A nanobody variant series against GABA(A) receptor associated protein

Target, GABA(A) receptor associated protein: MKFMYKEEHPFEKRRSEGEKIRKKYPDRVPVIVEKAPKARIGDLDKKKYLVPSDLTVGQFYFLIRKRIHLRAEDALFFFVNNVIPPTSATMGLLYQEHHEEDFFLYIAYSDESVYGDVLKDV

Starting binder, a 116-residue nanobody (VHH): QLQLVESGGGLVQAGGSLRLSCTASGSIFSAGWFRQGPGKEREFVAYIFIQGGATYYADSVKGRFTISRDNAKNTLYLQMNSLKSEDTAVYYCAAYPYDNPLETVWGKGTRVTVSS

Structure prediction before any mutation:
């Protein structure tokens, strides 16, 4: 998956920051949240979040819906490594399984249940 | 607006015990304790998740400190046993509000001094 955060921040700086956050705040995980390519949905006002480790994916999902001002009928899907994460998982477990080498967890969101051009990402 | 009030700090001899309290004015998602020693950065001490009750501790306090909560009193506790001089610090309660768990609210702190 493609994230603007990685294009805007060199790997060395992201890794240094992520490692520092994990040492200082073991109770939370650093998460980057960006809109998926071609998604027809509102933008977030920021990309980087420090998320309580015991917050569920479903709870985080609800908080993101509020931040982008979605109506109850509007669809929202999260993608981690091009896969929709289970809503019952904690953000801490999701981070443990899917954080990148820079110590950040990367999440894309979309109004569609398929991430962008998934067939092209093979 | 969530407010946190710490209490229970004081002067204690090495090897002694203290219990810190933190009372919240509203619903919290999860909470913990941080501390700041003289000339040092604030550091993590202990944390409790309200759902499930899972706890985490800094290595320097494991086996000596116990975090707990009384839901009826909306109060967080830190039981500190076998205190050492290096435990001397201002102890801060920190919480994630239930209605905005992406923000941290901090108490004003309570001072603990451990004399040798």
């Amino acid at each position: 998956m493609k994230f603007m955060y990685k294009e805007e921040h060199p790997f060395e700086k992201r890794r240094s920051e992520g490692e520092k956050i994990r040492k200082k705040y073991p109770d939370r995980v650093p998460v980057i949240v960006e809109k998926a390519p071609k998604a027809r949905i509102g933008d977030l006002d920021k990309k980087k979040y420090l998320v309580p480790s015991d917050l569920t994916v479903g709870q985080f999902y609800f908080l993101i819906r509020k931040r982008i001002h979605l109506r109850a009928e509007d669809a929202l899907f999260f993608f981690v490594n091009n896969v929709i994460p289970p809503t019952s998982a904690t953000m801490g477990l999701l981070y443990q399984e899917h954080h990148e080498e820079d110590f950040f967890l990367y999440i894309a969101y979309s109004d569609e249940s398929v991430y962008g051009d998934v067939l092209k990402d093979v | 607006q969530l407010q946190l009030v710490e209490s229970g700090g004081g002067l204690v001899q090495a090897g002694g015990s203290l219990r810190l309290s933190c009372t919240a004015s509203g619903s919290i998602f999860s909470a913990g304790w941080f501390r700041q020693g003289p000339g040092k950065e604030r550091e993590f001490v202990a944390y409790i998740f309200i759902q499930g009750g899972a706890t985490y501790y800094a290595d320097s306090v494991k086996g000596r400190f116990t975090i707990s909560r009384d839901n009826a009193k909306n109060t967080l506790y830190l039981q500190m046993n076998s205190l050492k001089s290096e435990d001397t610090a201002v102890y801060y309660c920190a919480a994630y509000p239930y209605d905005n768990p992406l923000e941290t609210v901090w108490g004003k702190g309570t001072r603990v001094t451990v004399s040798s």

The site on the target spans strand residues R28 and Y49 to P52, helix residues K24, Q59, F60, L63, K66 and R67, and loop residues Y25 to D27, K46 and S53 to L55. It mixes hydrophobic side chains with basic and acidic ones. Numbering is sequential along each chain and follows no antibody scheme. All structures and binding outcomes here are computed, not measured. Each variant is built from and compared with the parent, the best design so far.

(1) The swap A54->R is made in the starting binder, whose placement on the target is too uncertain to assign contacts. It may render the binder far more potent at binding, the predictions indicate, and this variant becomes the parent. Binder R54 forms a salt bridge with target D54. A long, positive side chain reaching this acidic loop probably helps fix the binder's orientation.

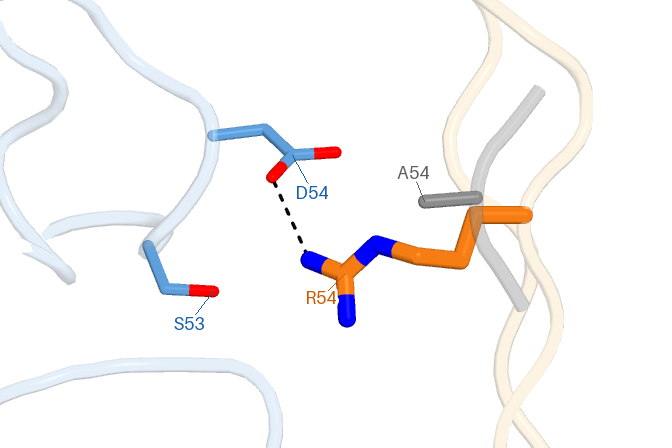
Binder swap A54->R beside target S53 and D54, with the old side chain gray, the new one orange and target residues blue. The close-ups each come from a single predicted structure, whose polar contacts are dashed; the discussion ignores those that don't recur across predictions.

(2) Y47->D/Y96->F alters binder Y47, which lies against target D27, and binder Y96, which hydrogen-bonds to target R28 and contacts R28 and P52. The variant is predicted to be strongly affinity-lowering and is dropped. Binder D47 puts negative charge beside target D27, while binder F96 keeps its packing but lacks the hydrogen bond. Repulsion, the missing bond or both could be responsible.

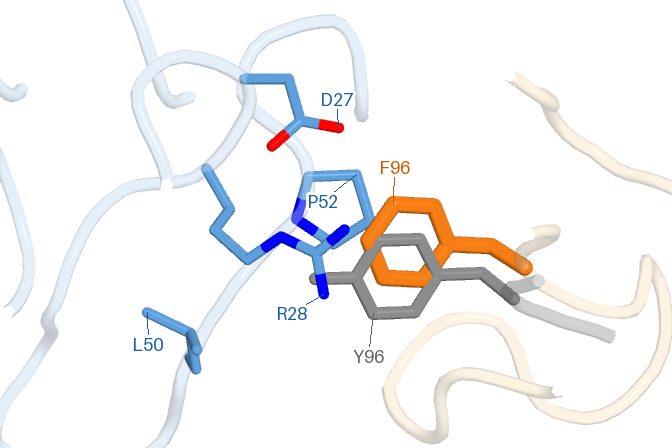
Y96->F with target D27, R28, L50 and P52.

(3) F49->H/L102->Q changes binder F49, which rests on target D54, and binder L102, which sits among target Y49, V51, F60 and L63. The computed consequence is that binding worsens greatly, so the parent stays. The variant cannot be placed reliably. Polar glutamine probably suits that hydrophobic pocket poorly, although the swaps are not separated here.

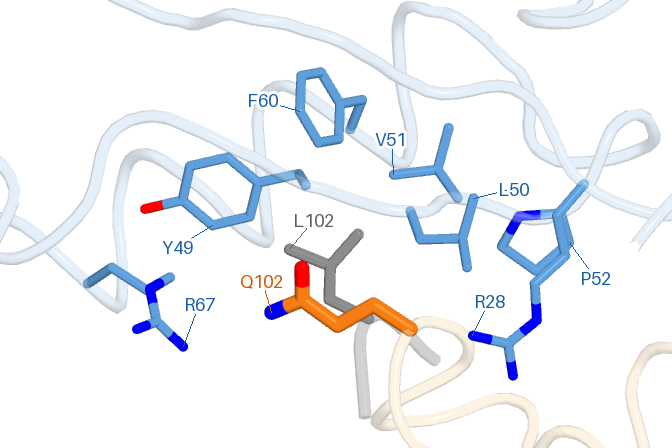
L102->Q among target Y49, V51, F60 and neighboring residues.

(4) Y56->N shortens a binder residue that leans on target P26. Modelled against the target, the variant shows essentially no change in affinity and is not carried forward. The asparagine only grazes P26, which suggests that the ring's contact contributes little.

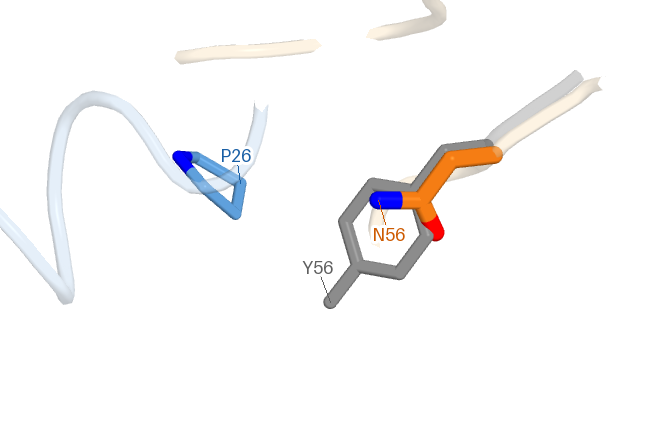
Y56->N beside target P26.

(5) F49->N/P101->W replaces the binder's ring on target D54 and its proline against target L55 and L63. Under these swaps, the interface is expected to become far weaker, and the parent is kept. No dependable pose emerges. Tryptophan may crowd the leucines and asparagine may cover D54 poorly, but neither effect is isolated.

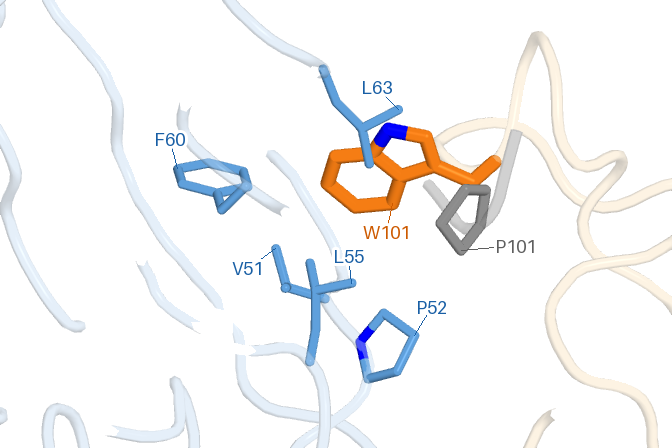
P101->W with target V51, P52, L55, F60 and L63.

(6) T104->W enlarges a binder residue that hydrogen-bonds to target R28. By prediction, it may render the binder far less potent than the parent, and it is discarded. The binding geometry becomes uncertain, possibly because there is too little room beside R28 for an indole ring.

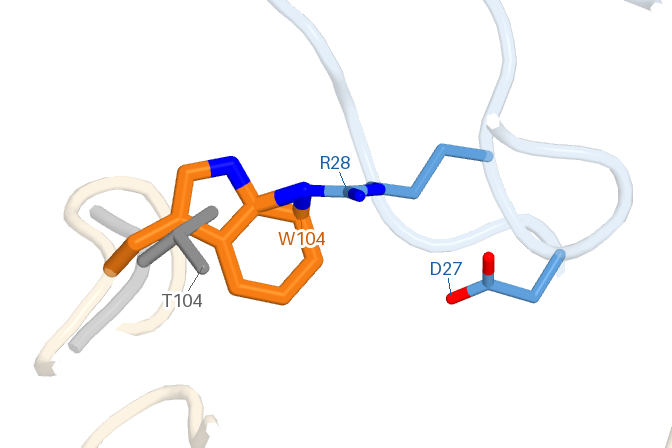
T104->W near target D27 and R28.

(7) F29->A removes a binder ring that lies across target P52, D54 and L55. The variant is computed to be sharply affinity-lowering and is set aside. It has no well-defined position on the target. A methyl group is probably too small to cover this largely nonpolar patch.

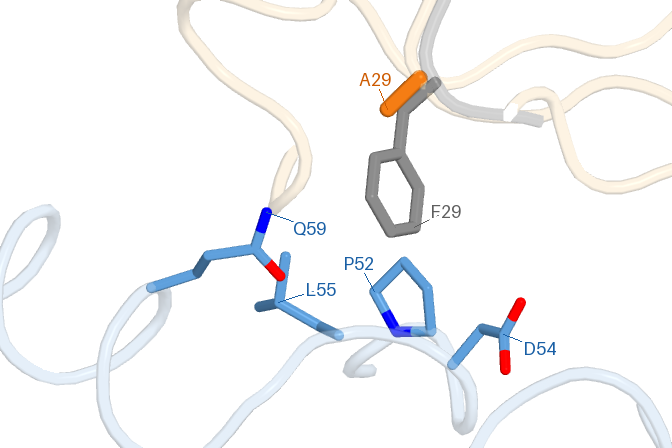
F29->A with target P52, D54, L55 and Q59.

(8) P101->L exchanges the binder proline that touches target L55 and L63. Predicted binding worsens, and proline is retained. The new leucine reaches the same residues, but neighboring binder L102 loses target V51 and meets target R67. Compact, rigid proline may therefore help seat L102 in its pocket.

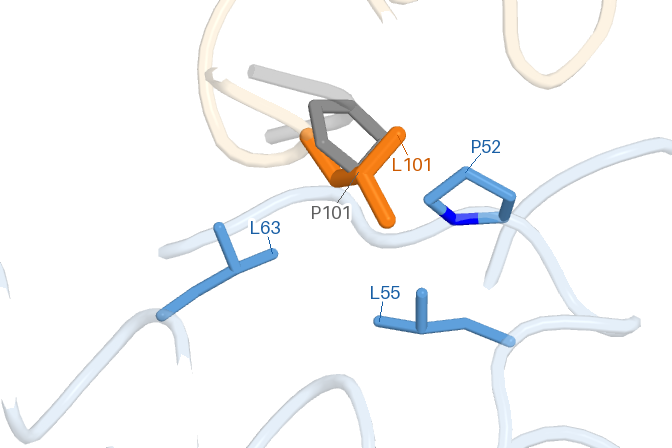
P101->L beside target P52, L55 and L63.

(9) T104->Y replaces the binder threonine bonded to target R28. Assessed against the target, it gives a predicted loss in affinity and is not adopted. The tyrosine hydrogen-bonds to R28 and lies against it. Binder Y96 trades its bond to R28 for one to the target L50 backbone, and binder S30 gains a bond to target D54. Bulk at 104 seems to disturb the arrangement around R28, at a cost the added bonds do not repay.

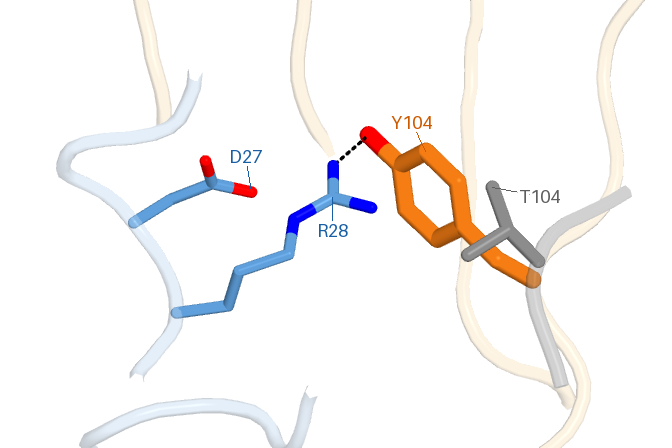
T104->Y near target D27 and R28.

(10) Y96->R/P101->T changes the binder tyrosine on target R28 and P52 and the proline on target L55 and L63. Under this pair, the modelled interface becomes much weaker, and the parent stands. No trustworthy pose is available. Arginine could repel R28 and threonine could loosen the binder loop, but their shares are unknown.

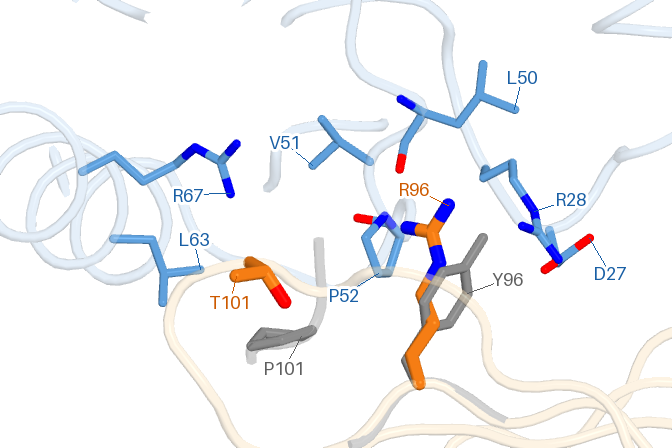
Y96->R/P101->T laid onto the parent's pose, with target residues including R28, P52 and L63.

(11) Y47->K/F49->H replaces the binder rings touching target D27 and D54, respectively. The pair is predicted to render the binder far less potent and is rejected. Binder K47 stays against target D27, adding a salt bridge and a hydrogen bond to its backbone, and binder H49 still contacts target D54. These favorable-looking contacts do not explain the result.

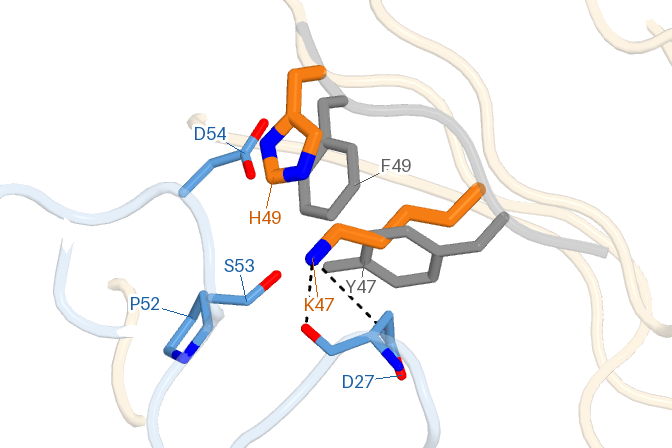
Y47->K/F49->H with target D27, P52, S53 and D54.

(12) F29->L puts an aliphatic side chain in place of the binder ring on target P52, D54 and L55. The calculation marks it as strongly affinity-lowering, so the parent is unchanged. Leucine merely brushes L55. Together with the alanine variant, this suggests that the position needs the reach and flat face of a ring as well as hydrophobicity.

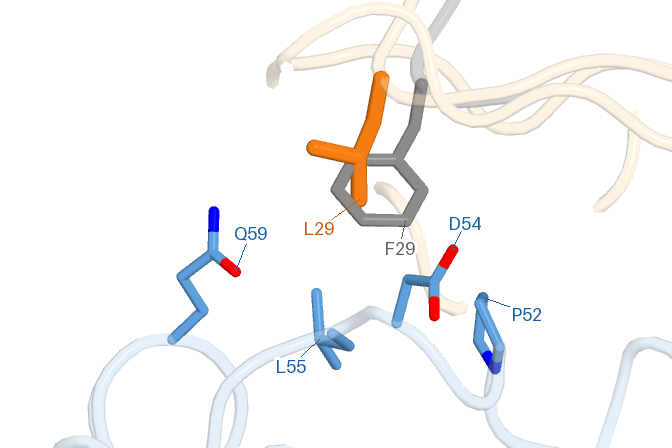
F29->L with target P52, D54, L55 and Q59.

(13) F29->Y/T104->S adds a hydroxyl to that same ring and trims a methyl from the binder residue bonded to target R28. Predicted binding improves, and both swaps enter the parent. Binder Y29 contacts target P52 and L55 and hydrogen-bonds to target Q59. Binder S104 keeps the R28 bond, and binder Y96 gains one to the target L50 backbone. The added bonds or the reduced bulk may help, and neither swap can be credited alone.

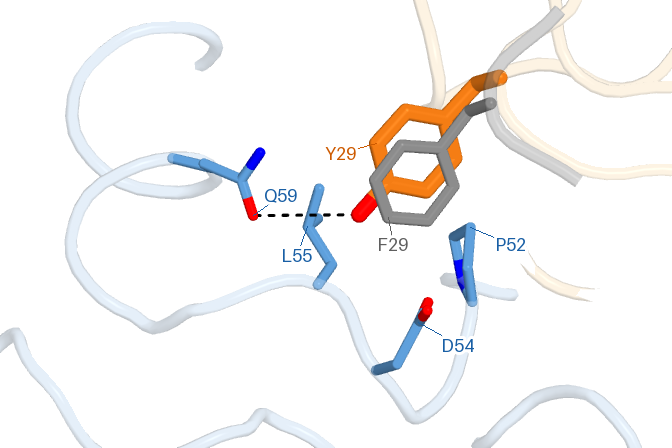
F29->Y with target P52, D54, L55 and Q59.

(14) S104->D places an acid where the binder serine hydrogen-bonds to target R28. Modelled against the target, the variant shows a gain in affinity and becomes the parent. The hydrogen bond gives way to a salt bridge. Aspartate probably suits the spot because it complements the arginine's charge without the bulk of tyrosine or tryptophan.

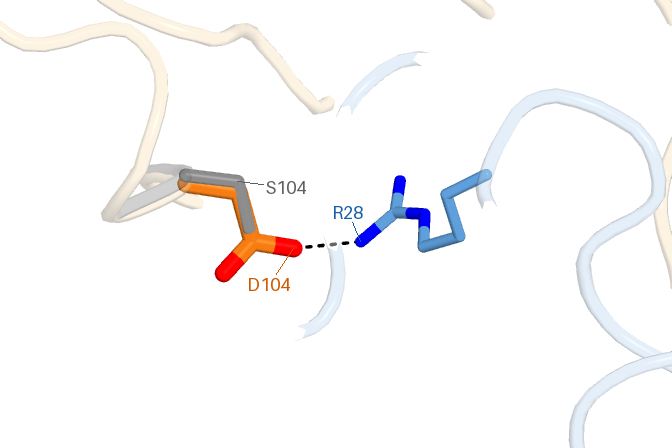
S104->D beside target R28.

(15) S30->E/F49->N alters binder S30, in glancing contact with target P52, and binder F49, which now rests on target D27 and D54. Under these swaps, the interface is predicted to become far weaker, and neither is kept. The variant has no reliable placement. Added negative charge near target D54, loss of the ring, or both may be the cause.

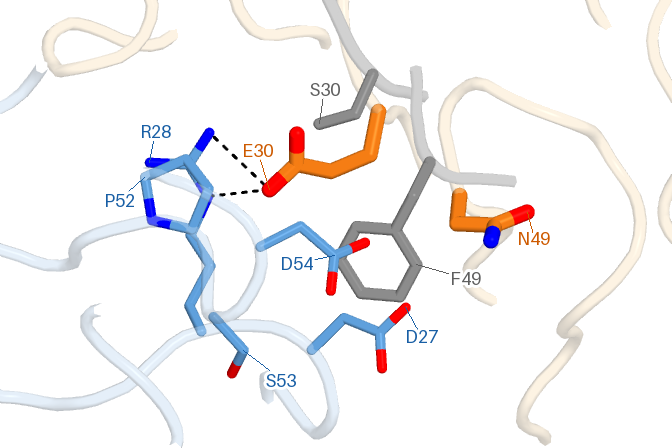
S30->E/F49->N with target D27, R28, P52, S53 and D54.

(16) F49->H, by itself, changes the binder ring spanning target D27 and D54. It may render the binder less potent, according to the prediction, and phenylalanine stays. Histidine contacts and hydrogen-bonds to D54 but no longer reaches D27. Binder Y29 leaves target D54 to bond with target Q59, and binder L102 loses target V51. The smaller, polar ring appears to cover less surface and to compete with Y29 for D54.

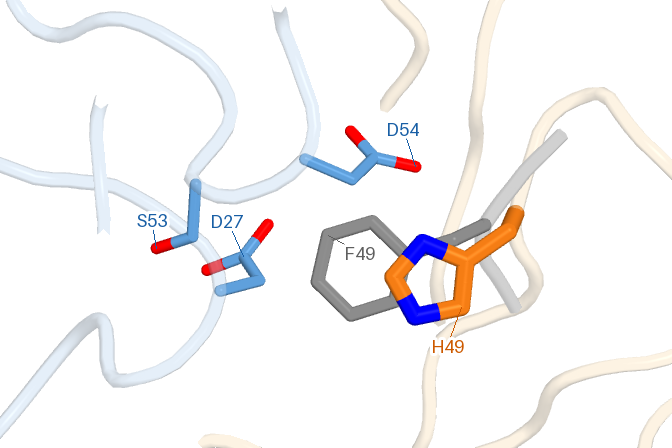
F49->H beside target D27, S53 and D54.

(17) Y29->L/Y96->M replaces two binder tyrosines. Y29 covers target P52, D54 and L55 and hydrogen-bonds to D54, while Y96 lies on target R28 and P52 and bonds to R28 and the L50 backbone. The variant is predicted to be severely affinity-lowering and is dropped. Its pose is unresolved, but neither replacement offers a ring or hydroxyl, and leucine at 29 is also unfavorable in variant 12.

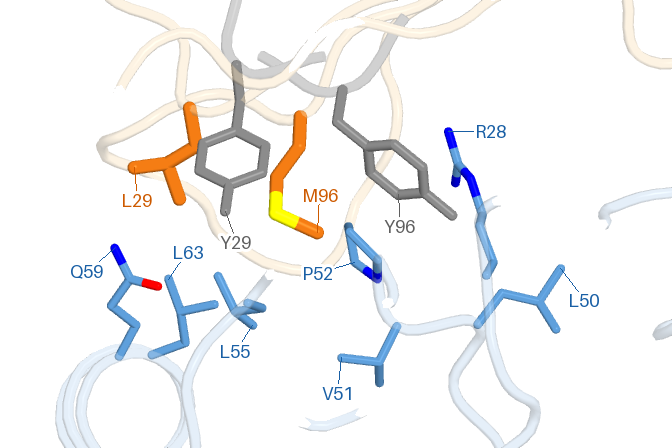
Y29->L/Y96->M with target residues including R28, L50, P52 and L55.

(18) Y96->E/P101->A changes the same binder Y96 along with the proline against target L55 and L63. Computed binding worsens greatly, and the parent remains. Contacts cannot be assigned with confidence. Any attraction between glutamate and target R28 apparently fails to offset the removal of the tyrosine and proline together.

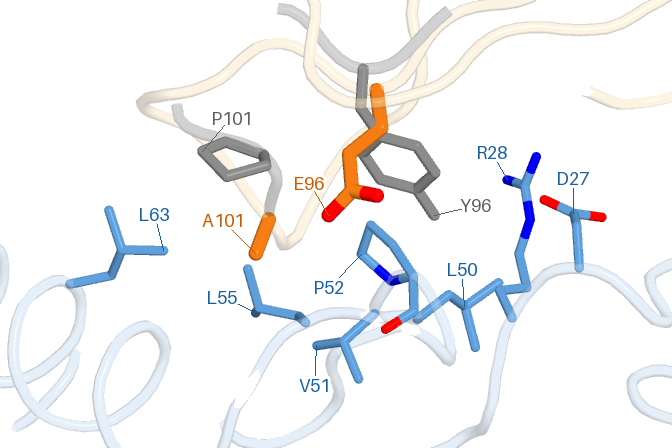
Y96->E/P101->A laid onto the parent's pose, with target residues including R28, P52, L55 and L63.

(19) Y96->L changes only the binder tyrosine that links target R28 and the L50 backbone. Under this swap, the interface is expected to become far weaker, so tyrosine is kept. Leucine still touches target R28 and P52 but loses the hydrogen bonds. Binder Y47 gains a bond to R28, while binder P101 and W106 lose target L55 and Y25, respectively. The tyrosine's ring and hydroxyl probably help align the whole loop.

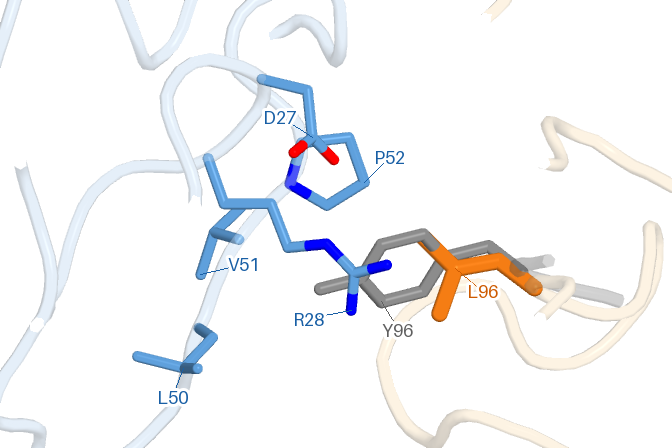
Y96->L with target D27, R28, L50, V51 and P52.

The best design overall is variant 14, which carries F29->Y/A54->R/T104->D relative to the start and is predicted to bind far better than it, with a confidently modelled interface.

Final sequence: QLQLVESGGGLVQAGGSLRLSCTASGSIYSAGWFRQGPGKEREFVAYIFIQGGRTYYADSVKGRFTISRDNAKNTLYLQMNSLKSEDTAVYYCAAYPYDNPLEDVWGKGTRVTVSS

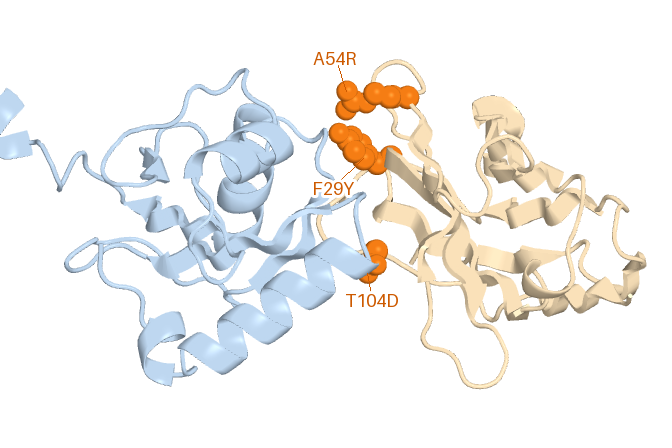
The whole final complex, with the target pale blue, the binder pale orange and the side chains that differ from the start as orange spheres.

The predictions favor a binder that fills the target's hydrophobic pocket and matches the charges around it. Binder L102 sits among target Y49, V51, F60 and L63, with proline preferred over leucine at 101 beside it. Binder E103 pairs with target K46 and R67, and a small acid at 104 pairs with target R28. Binder E41 pairs with target K24, and binder F34, F44 and W106 cover target Y25 and P26, though these positions and 103 are never varied. Arginine is strongly favored over alanine at binder 54, but its salt bridge is not among the final contacts, so its lasting role is uncertain.

The predictions also favor aromatic residues on the binder: tyrosine at 96 for target R28 and the L50 backbone, a ring at 29 over target P52 and L55, and phenylalanine at 49 across target D27 and D54. Binder position 56 tolerates asparagine. They disfavor bulky rings at 104, aliphatic replacements at 29 or 96 and histidine at 49. On the evidence of paired swaps only, they also argue against a charge at 47, an acid at 30 and a polar side chain at 102.